# Fitting a nanobody to a beta-lactamase

A phenylalanine on a helix of a Campylobacterales beta-lactamase sits where the CDR2 and CDR3 loops of a designed nanobody meet. All structures and binding effects described here are computed, and none has been measured.

Target, possibly a single domain: MLSEAIAFYNQNEFAKALPIFQKLANEKNSEAQFYLGMMYENGEGVFCNIETAKSWYRKASRGRNPDADFRLQSIDQKTNCRC

Starting nanobody: QVQLVESGGGSVQAGGSLRLSCAASGNTSSIKAYGWFRQAPGKEREGVAALFLLFDSTYYADSVKGRFTVSLDNAKNTVYLQMNSLKPEDTALYYCAADTSRYIPIGGILYTMDYWGQGTQVTVSA

The predicted pose of the binder on its target:
Amino acid sequence: MLSEAIAFYNQNEFAKALPIFQKLANEKNSEAQFYLGMMYENGEGVFCNIETAKSWYRKASRGRNPDADFRLQSIDQKTNCRC
Amino acid sequence: QVQLVESGGGSVQAGGSLRLSCAASGNTSSIKAYGWFRQAPGKEREGVAALFLLFDSTYYADSVKGRFTVSLDNAKNTVYLQMNSLKPEDTALYYCAADTSRYIPIGGILYTMDYWGQGTQVTVSA
């Protein structure tokens, strides 16, 4: 399920990836939480929301996801989305 | 479809600097990330730095943080690695790589970049 969602995400099939990532993220899968954070940071399949993105990244970081740590260090004080 | 050509390698004494260049050609609009990798004799290839275009953000391995800087000249499709305060342990064959996936995880090492250059040698003498 996770690898399928990542494949959809990398093919820009966000509508297919989103429900899978949401399910897994709610089940505390830290990698899915990280991908969901990216989708909110960049408005991919959802309206962009930097605070929601940070919230998901923090959850992923609690699960020891190093990519989330990277994003939290780099997602500086932005309150606006990239478009 | 994408070709990468590194240049700028050479020999330098410890404490010196070098700037590597990687010229990308072909279907460069599909590139989402660039990376610099290195392999010292008898060692596994390791990631040195990455530029993620999705975030306009850079990642550096701990061993090079503060000394190396990756940058992109988008008009020339050329990525650079500025290497300062070089140490003998930086001696390696340095590779440029590029990838079309939206994101390459840093937590797994070095995985599969789609395109690779041939490498340029950097030698740092004590």

Numbering is sequential along each chain, without an antibody scheme. Every change is to the nanobody, and each mutant is compared with the working design, the best so far.

## p.Phe55Tyr and p.Thr58Ile

In CDR2, Phe55 lies against target Met38, Glu41 and Arg71, its backbone hydrogen-bonding to target Arg82. Thr58 grazes target Phe70. What follows from adding a hydroxyl at 55 and removing one at 58?

Prediction: The modelled interface deteriorates. No reliable pose emerges, and neither change can be singled out.

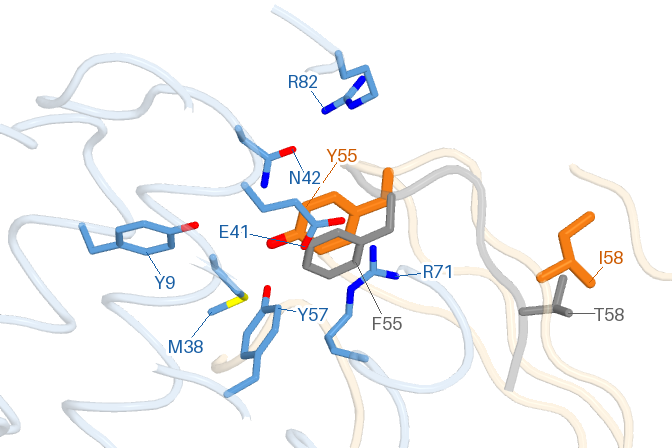
Changes p.Phe55Tyr and p.Thr58Ile with target Met38, Glu41 and Arg71; close-ups show old side chains gray, new ones orange and target residues blue. Each close-up shows one of several predicted models, with close polar atoms joined by dashes; the discussion ignores those that don't recur across predictions.

## p.Phe55Tyr and p.Ser101Ile

Ser101, in CDR3, brushes target Asn10. How does isoleucine there combine with tyrosine at 55?

Prediction: Again the modelled interface deteriorates, and placement is uncertain. The shared tyrosine's hydroxyl may be unwelcome, though it is never tested alone.

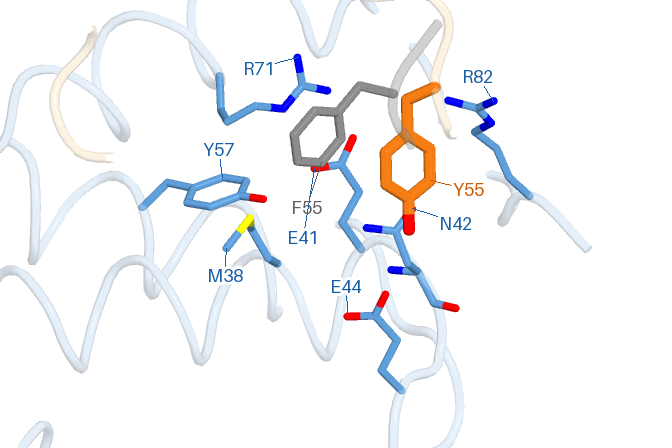
Change p.Phe55Tyr, overlaid on the earlier pose, with target Met38, Glu41 and Arg71.

## p.Ser57Asp and p.Tyr59Lys

In CDR2, Ser57 hydrogen-bonds to target Arg71, and Tyr59 rests on target Phe70. Do charges suit these positions?

Prediction: The modelled interface deteriorates, with no dependable pose. Aspartate could pair with arginine, but losing the aromatic contact may cost more.

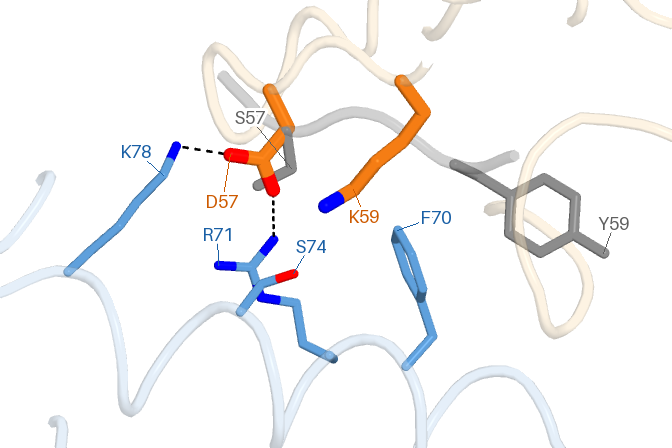
Changes p.Ser57Asp and p.Tyr59Lys with target Phe70 and Arg71.

## p.Phe52Tyr and p.Leu53Ala

Also in CDR2, Phe52 meets target Phe70, while Leu53's backbone hydrogen-bonds to target Arg82. What about a more polar ring and a smaller neighbour?

Prediction: This pair makes the modelled interface deteriorate. Without a trustworthy pose, the cause stays open.

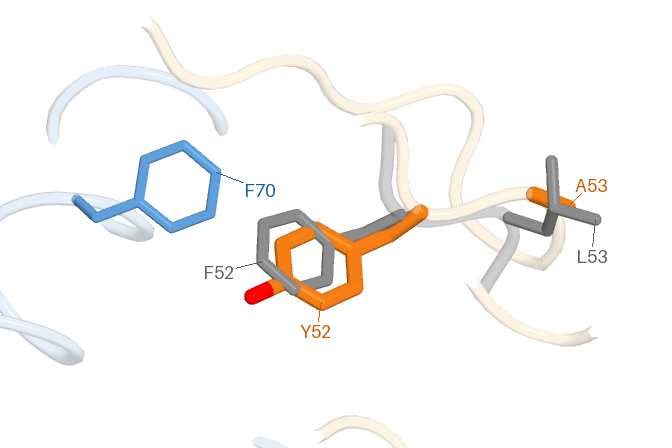
Changes p.Phe52Tyr and p.Leu53Ala, overlaid on the earlier pose, with target Phe70.

## p.Gly107Arg

CDR3's Gly107 only skims target Pro66 and Asp67. What does a long, charged side chain do here?

Prediction: The modelled interface improves, and this mutant becomes the working design. Arg107 packs against target Pro66, probably supplying nonpolar contact that glycine cannot.

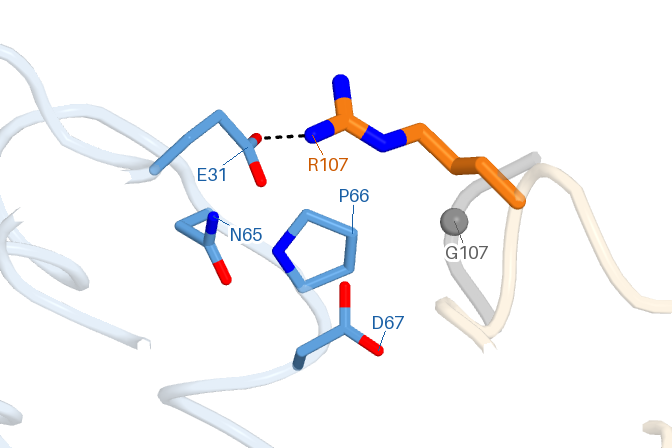
Change p.Gly107Arg with target Pro66 and Asp67.

## p.Leu54Ile and p.Phe55Leu

CDR2's Leu54 leans on target Asn42, beside Phe55 on target Met38, Glu41 and Arg71. How does a wholly aliphatic pair fare?

Prediction: The modelled interface deteriorates sharply. The nanobody cannot be placed reliably, and either change could be responsible.

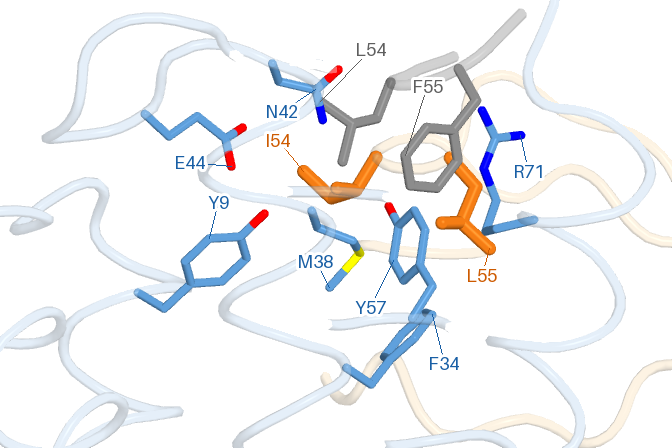
Changes p.Leu54Ile and p.Phe55Leu with target Met38, Asn42 and Arg71.

## p.Phe55Leu

What happens when only Phe55, with those same contacts, becomes leucine?

Prediction: This change alone makes the modelled interface deteriorate sharply, leaving no credible pose. Hydrophobicity seems insufficient; the broad, flat ring probably matters.

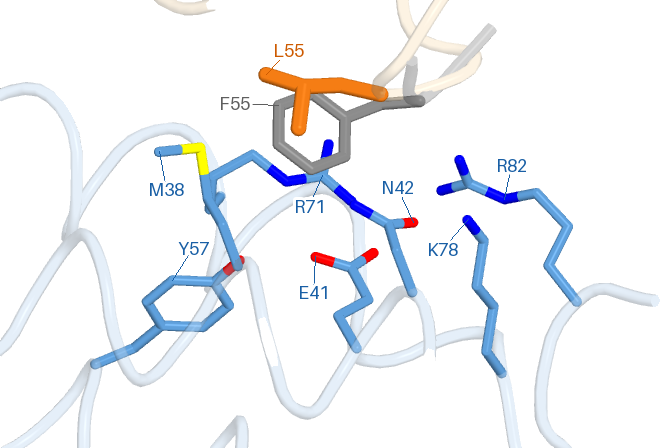
Change p.Phe55Leu with target Met38, Glu41 and Arg71.

## p.Leu54Ile, p.Ile106Leu and p.Arg107Thr

Leu54 contacts target Asn42, and Arg107 target Pro66. CDR3's Ile106 packs against target Asp67 and Phe70, with a backbone hydrogen bond to the aspartate. What comes of shifting two branch points and shortening 107?

Prediction: The modelled interface improves, and all three changes carry forward. Ile54 lightly touches target Tyr9, Met38 and Asn42. Leu106 keeps its hold on target Asp67 but leaves Phe70, and Thr107 still meets target Pro66. These contacts do not explain the gain.

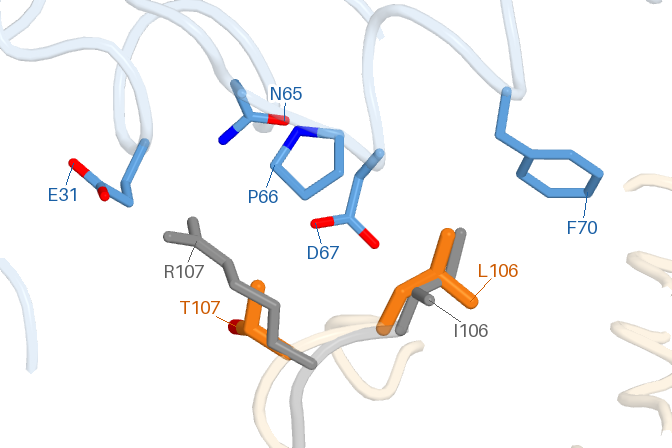
Changes p.Ile106Leu and p.Arg107Thr with target Pro66, Asp67 and Phe70.

## p.Phe55Leu

Phe55 still lies on target Met38, Glu41 and Arg71. How does leucine behave in the updated working design?

Prediction: The modelled interface deteriorates sharply and the pose is unresolved. The ring appears just as necessary here.

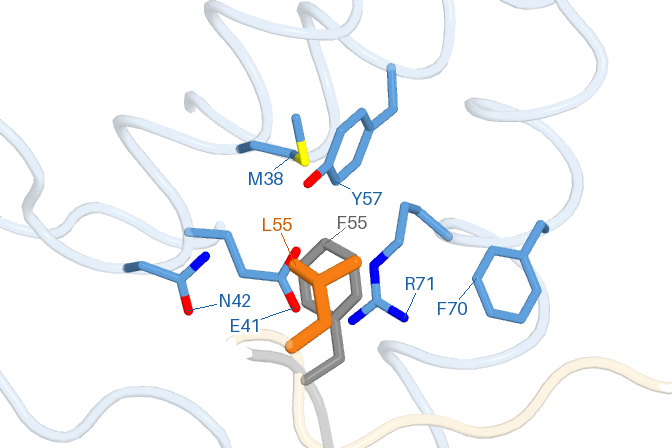
Change p.Phe55Leu with target Met38, Glu41 and Arg71.

## p.Phe55Leu and p.Ile104Val

CDR3's Ile104 grazes target Asp67. What if it shrinks along with Phe55?

Prediction: The modelled interface deteriorates steeply. Val104 has no lasting contact. Leu55 reaches target Met38 and Arg71 and gains a backbone hydrogen bond to target Lys78, but misses Glu41, suggesting that leucine covers too little of the patch.

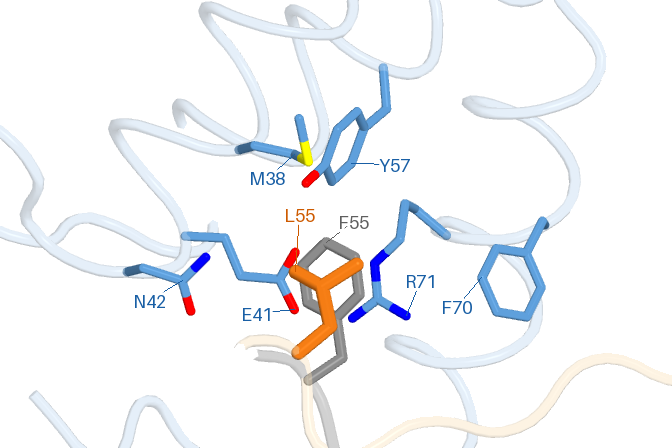
Change p.Phe55Leu with target Met38, Glu41 and Arg71.

## p.Phe55Leu and p.Ser101Leu

Ser101 still just brushes target Asn10. What do leucines at both 55 and 101 produce?

Prediction: Here the modelled interface deteriorates sharply, without a settled pose. Losing the ring is probably explanation enough.

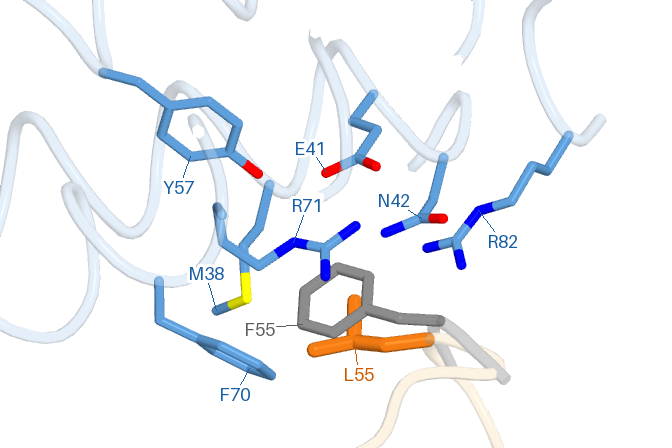
Change p.Phe55Leu with target Met38, Glu41 and Arg71.

## p.Thr107Arg and p.Asp114Ser

Thr107 rests on target Pro66, while CDR3's Asp114 has no persistent contact. How does a shift toward positive charge play out?

Prediction: The modelled interface improves, so both changes stay. Arg107 keeps target Pro66 and hydrogen-bonds to the backbone of target Arg64. That reach may help, although Ser114, still without steady contact, could contribute indirectly.

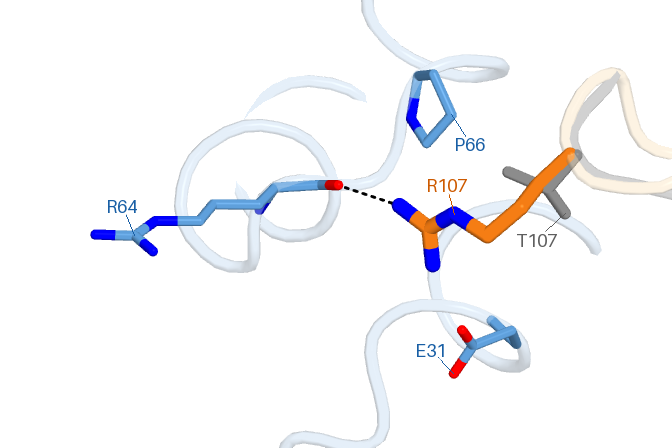
Change p.Thr107Arg with target Arg64 and Pro66.

## p.Phe52Tyr and p.Tyr103Glu

Phe52 meets target Phe70. CDR3's Tyr103 packs against target Phe34, Met38 and Asp67, hydrogen-bonding to the last. What follows when both become more polar?

Prediction: The modelled interface deteriorates greatly, and no convincing pose remains. Glutamate plausibly sacrifices ring packing and repels target Asp67, but Tyr52 may share the blame.

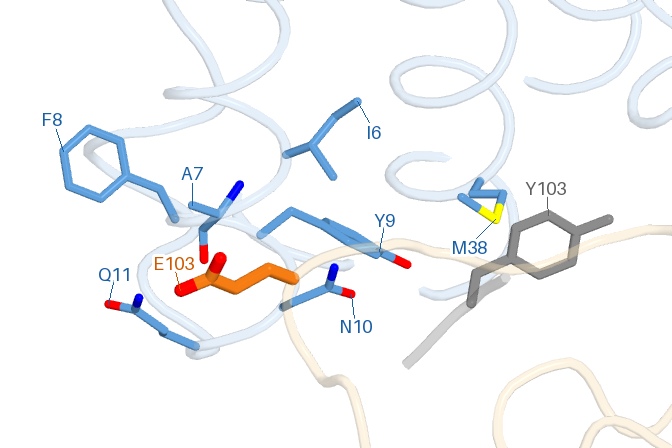
Change p.Tyr103Glu, overlaid on the earlier pose, with target Tyr9, Asn10 and Met38.

## p.Ser101Leu and p.Ile104Val

Ser101 and Ile104 lightly touch target Asn10 and Asp67, respectively. How do these changes fare together, with Phe55 intact?

Prediction: The modelled interface improves, giving a new working design. Leu101 packs against target Asn10, Val104 grazes target Asp67, and nanobody Ser57 regains its hydrogen bond to target Arg71. Fuller contact at 101 may help, though it is not isolated.

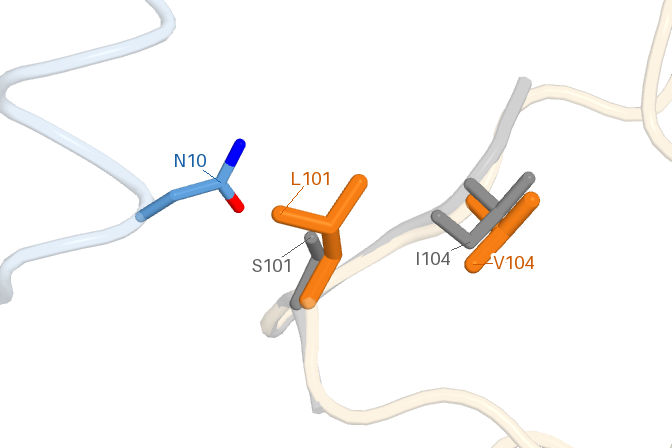
Changes p.Ser101Leu and p.Ile104Val with target Asn10.

## p.Phe55Leu, p.Gly108Ser and p.Tyr111Ser

Unlike Phe55, CDR3's Gly108 and Tyr111 make no steady contact. What do serines there do alongside leucine at 55?

Prediction: The modelled interface deteriorates sharply. Neither serine engages the target, and Leu55 keeps target Met38 and Arg71 but again misses Glu41, consistent with poorer coverage.

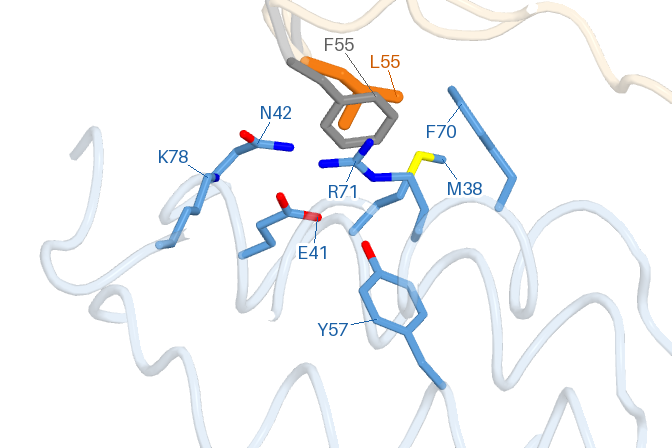
Change p.Phe55Leu with target Met38, Glu41 and Arg71.

## p.Ala33Val and p.Leu101Asn

CDR1's Ala33 has no lasting contact, and Leu101 lies against target Asn10. What about more bulk at 33 and an amide at 101?

Prediction: The modelled interface improves, and both changes are kept. Val33 makes no steady contact, while Asn101 still packs against target Asn10. An amide may suit that polar neighbour, but the contacts reveal no clear cause.

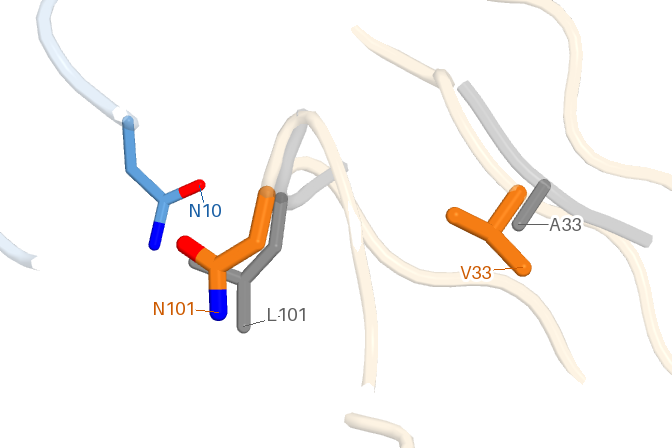
Changes p.Ala33Val and p.Leu101Asn with target Asn10.

## p.Ile54Leu, p.Asn101Ser and p.Leu106Ile

Ile54 skims target Tyr9, Met38 and Asn42, and Asn101 meets target Asn10. Leu106 holds target Asp67 and is back against Phe70. What happens when all three revert?

Prediction: The modelled interface deteriorates sharply. Leu54 only grazes target Arg82, Ser101 loosens on target Asn10, and Ile106 keeps the same partners. The contacts hint at 54 or 101, without separating them.

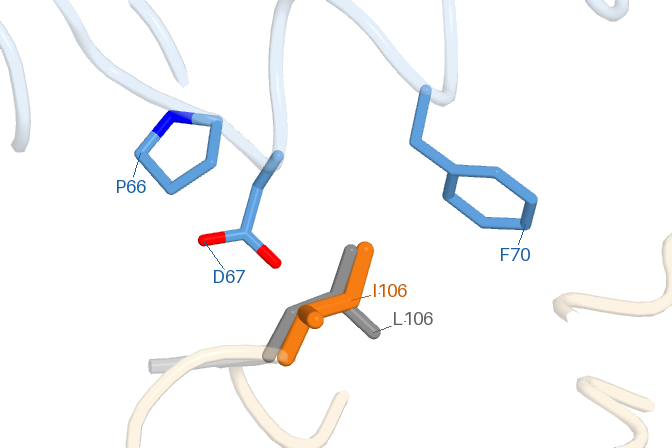
Change p.Leu106Ile with target Pro66, Asp67 and Phe70.

## What this target wants

The best design carries p.Ala33Val, p.Leu54Ile, p.Ser101Asn, p.Ile104Val, p.Ile106Leu, p.Gly107Arg and p.Asp114Ser. Its modelled interface improves greatly on the start and is predicted with confidence.

Final nanobody: QVQLVESGGGSVQAGGSLRLSCAASGNTSSIKVYGWFRQAPGKEREGVAALFLIFDSTYYADSVKGRFTVSLDNAKNTVYLQMNSLKPEDTALYYCAADTNRYVPLRGILYTMSYWGQGTQVTVSA

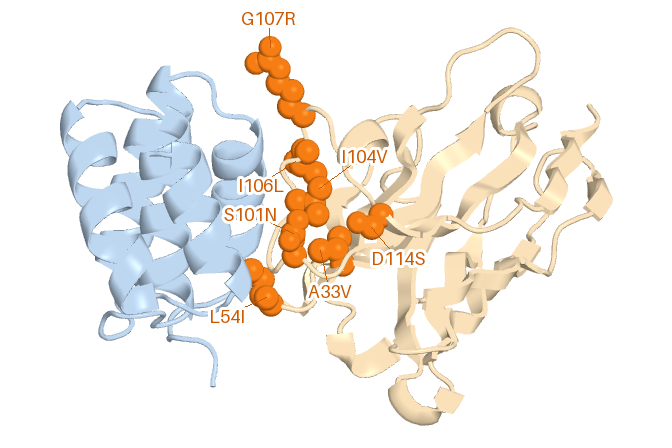
The final complex, target pale blue and nanobody pale orange, with side chains that differ from the start as orange spheres.

The predictions favor phenylalanine at 55, spanning target Met38, Glu41 and Arg71. They also favor keeping Phe52, Ser57, Tyr59 and Leu106 around target Phe70, and Tyr103 against target Phe34, Met38 and Asp67. Nanobody Arg102, never varied, packs against target Tyr9, Asn10 and Phe14, hydrogen-bonds to Asn10 and Asn12, and forms a salt bridge with Glu44.

At the edges, they favor arginine over glycine at 107, near target Pro66. Ile54 and Asn101, the latter against target Asn10, are supported only in combinations.

Above all, the predictions argue against leucine at 55. Tyrosine at 52 or 55, charges at 57 and 59, and glutamate at 103 also look unfavorable, though each was tested only alongside another change.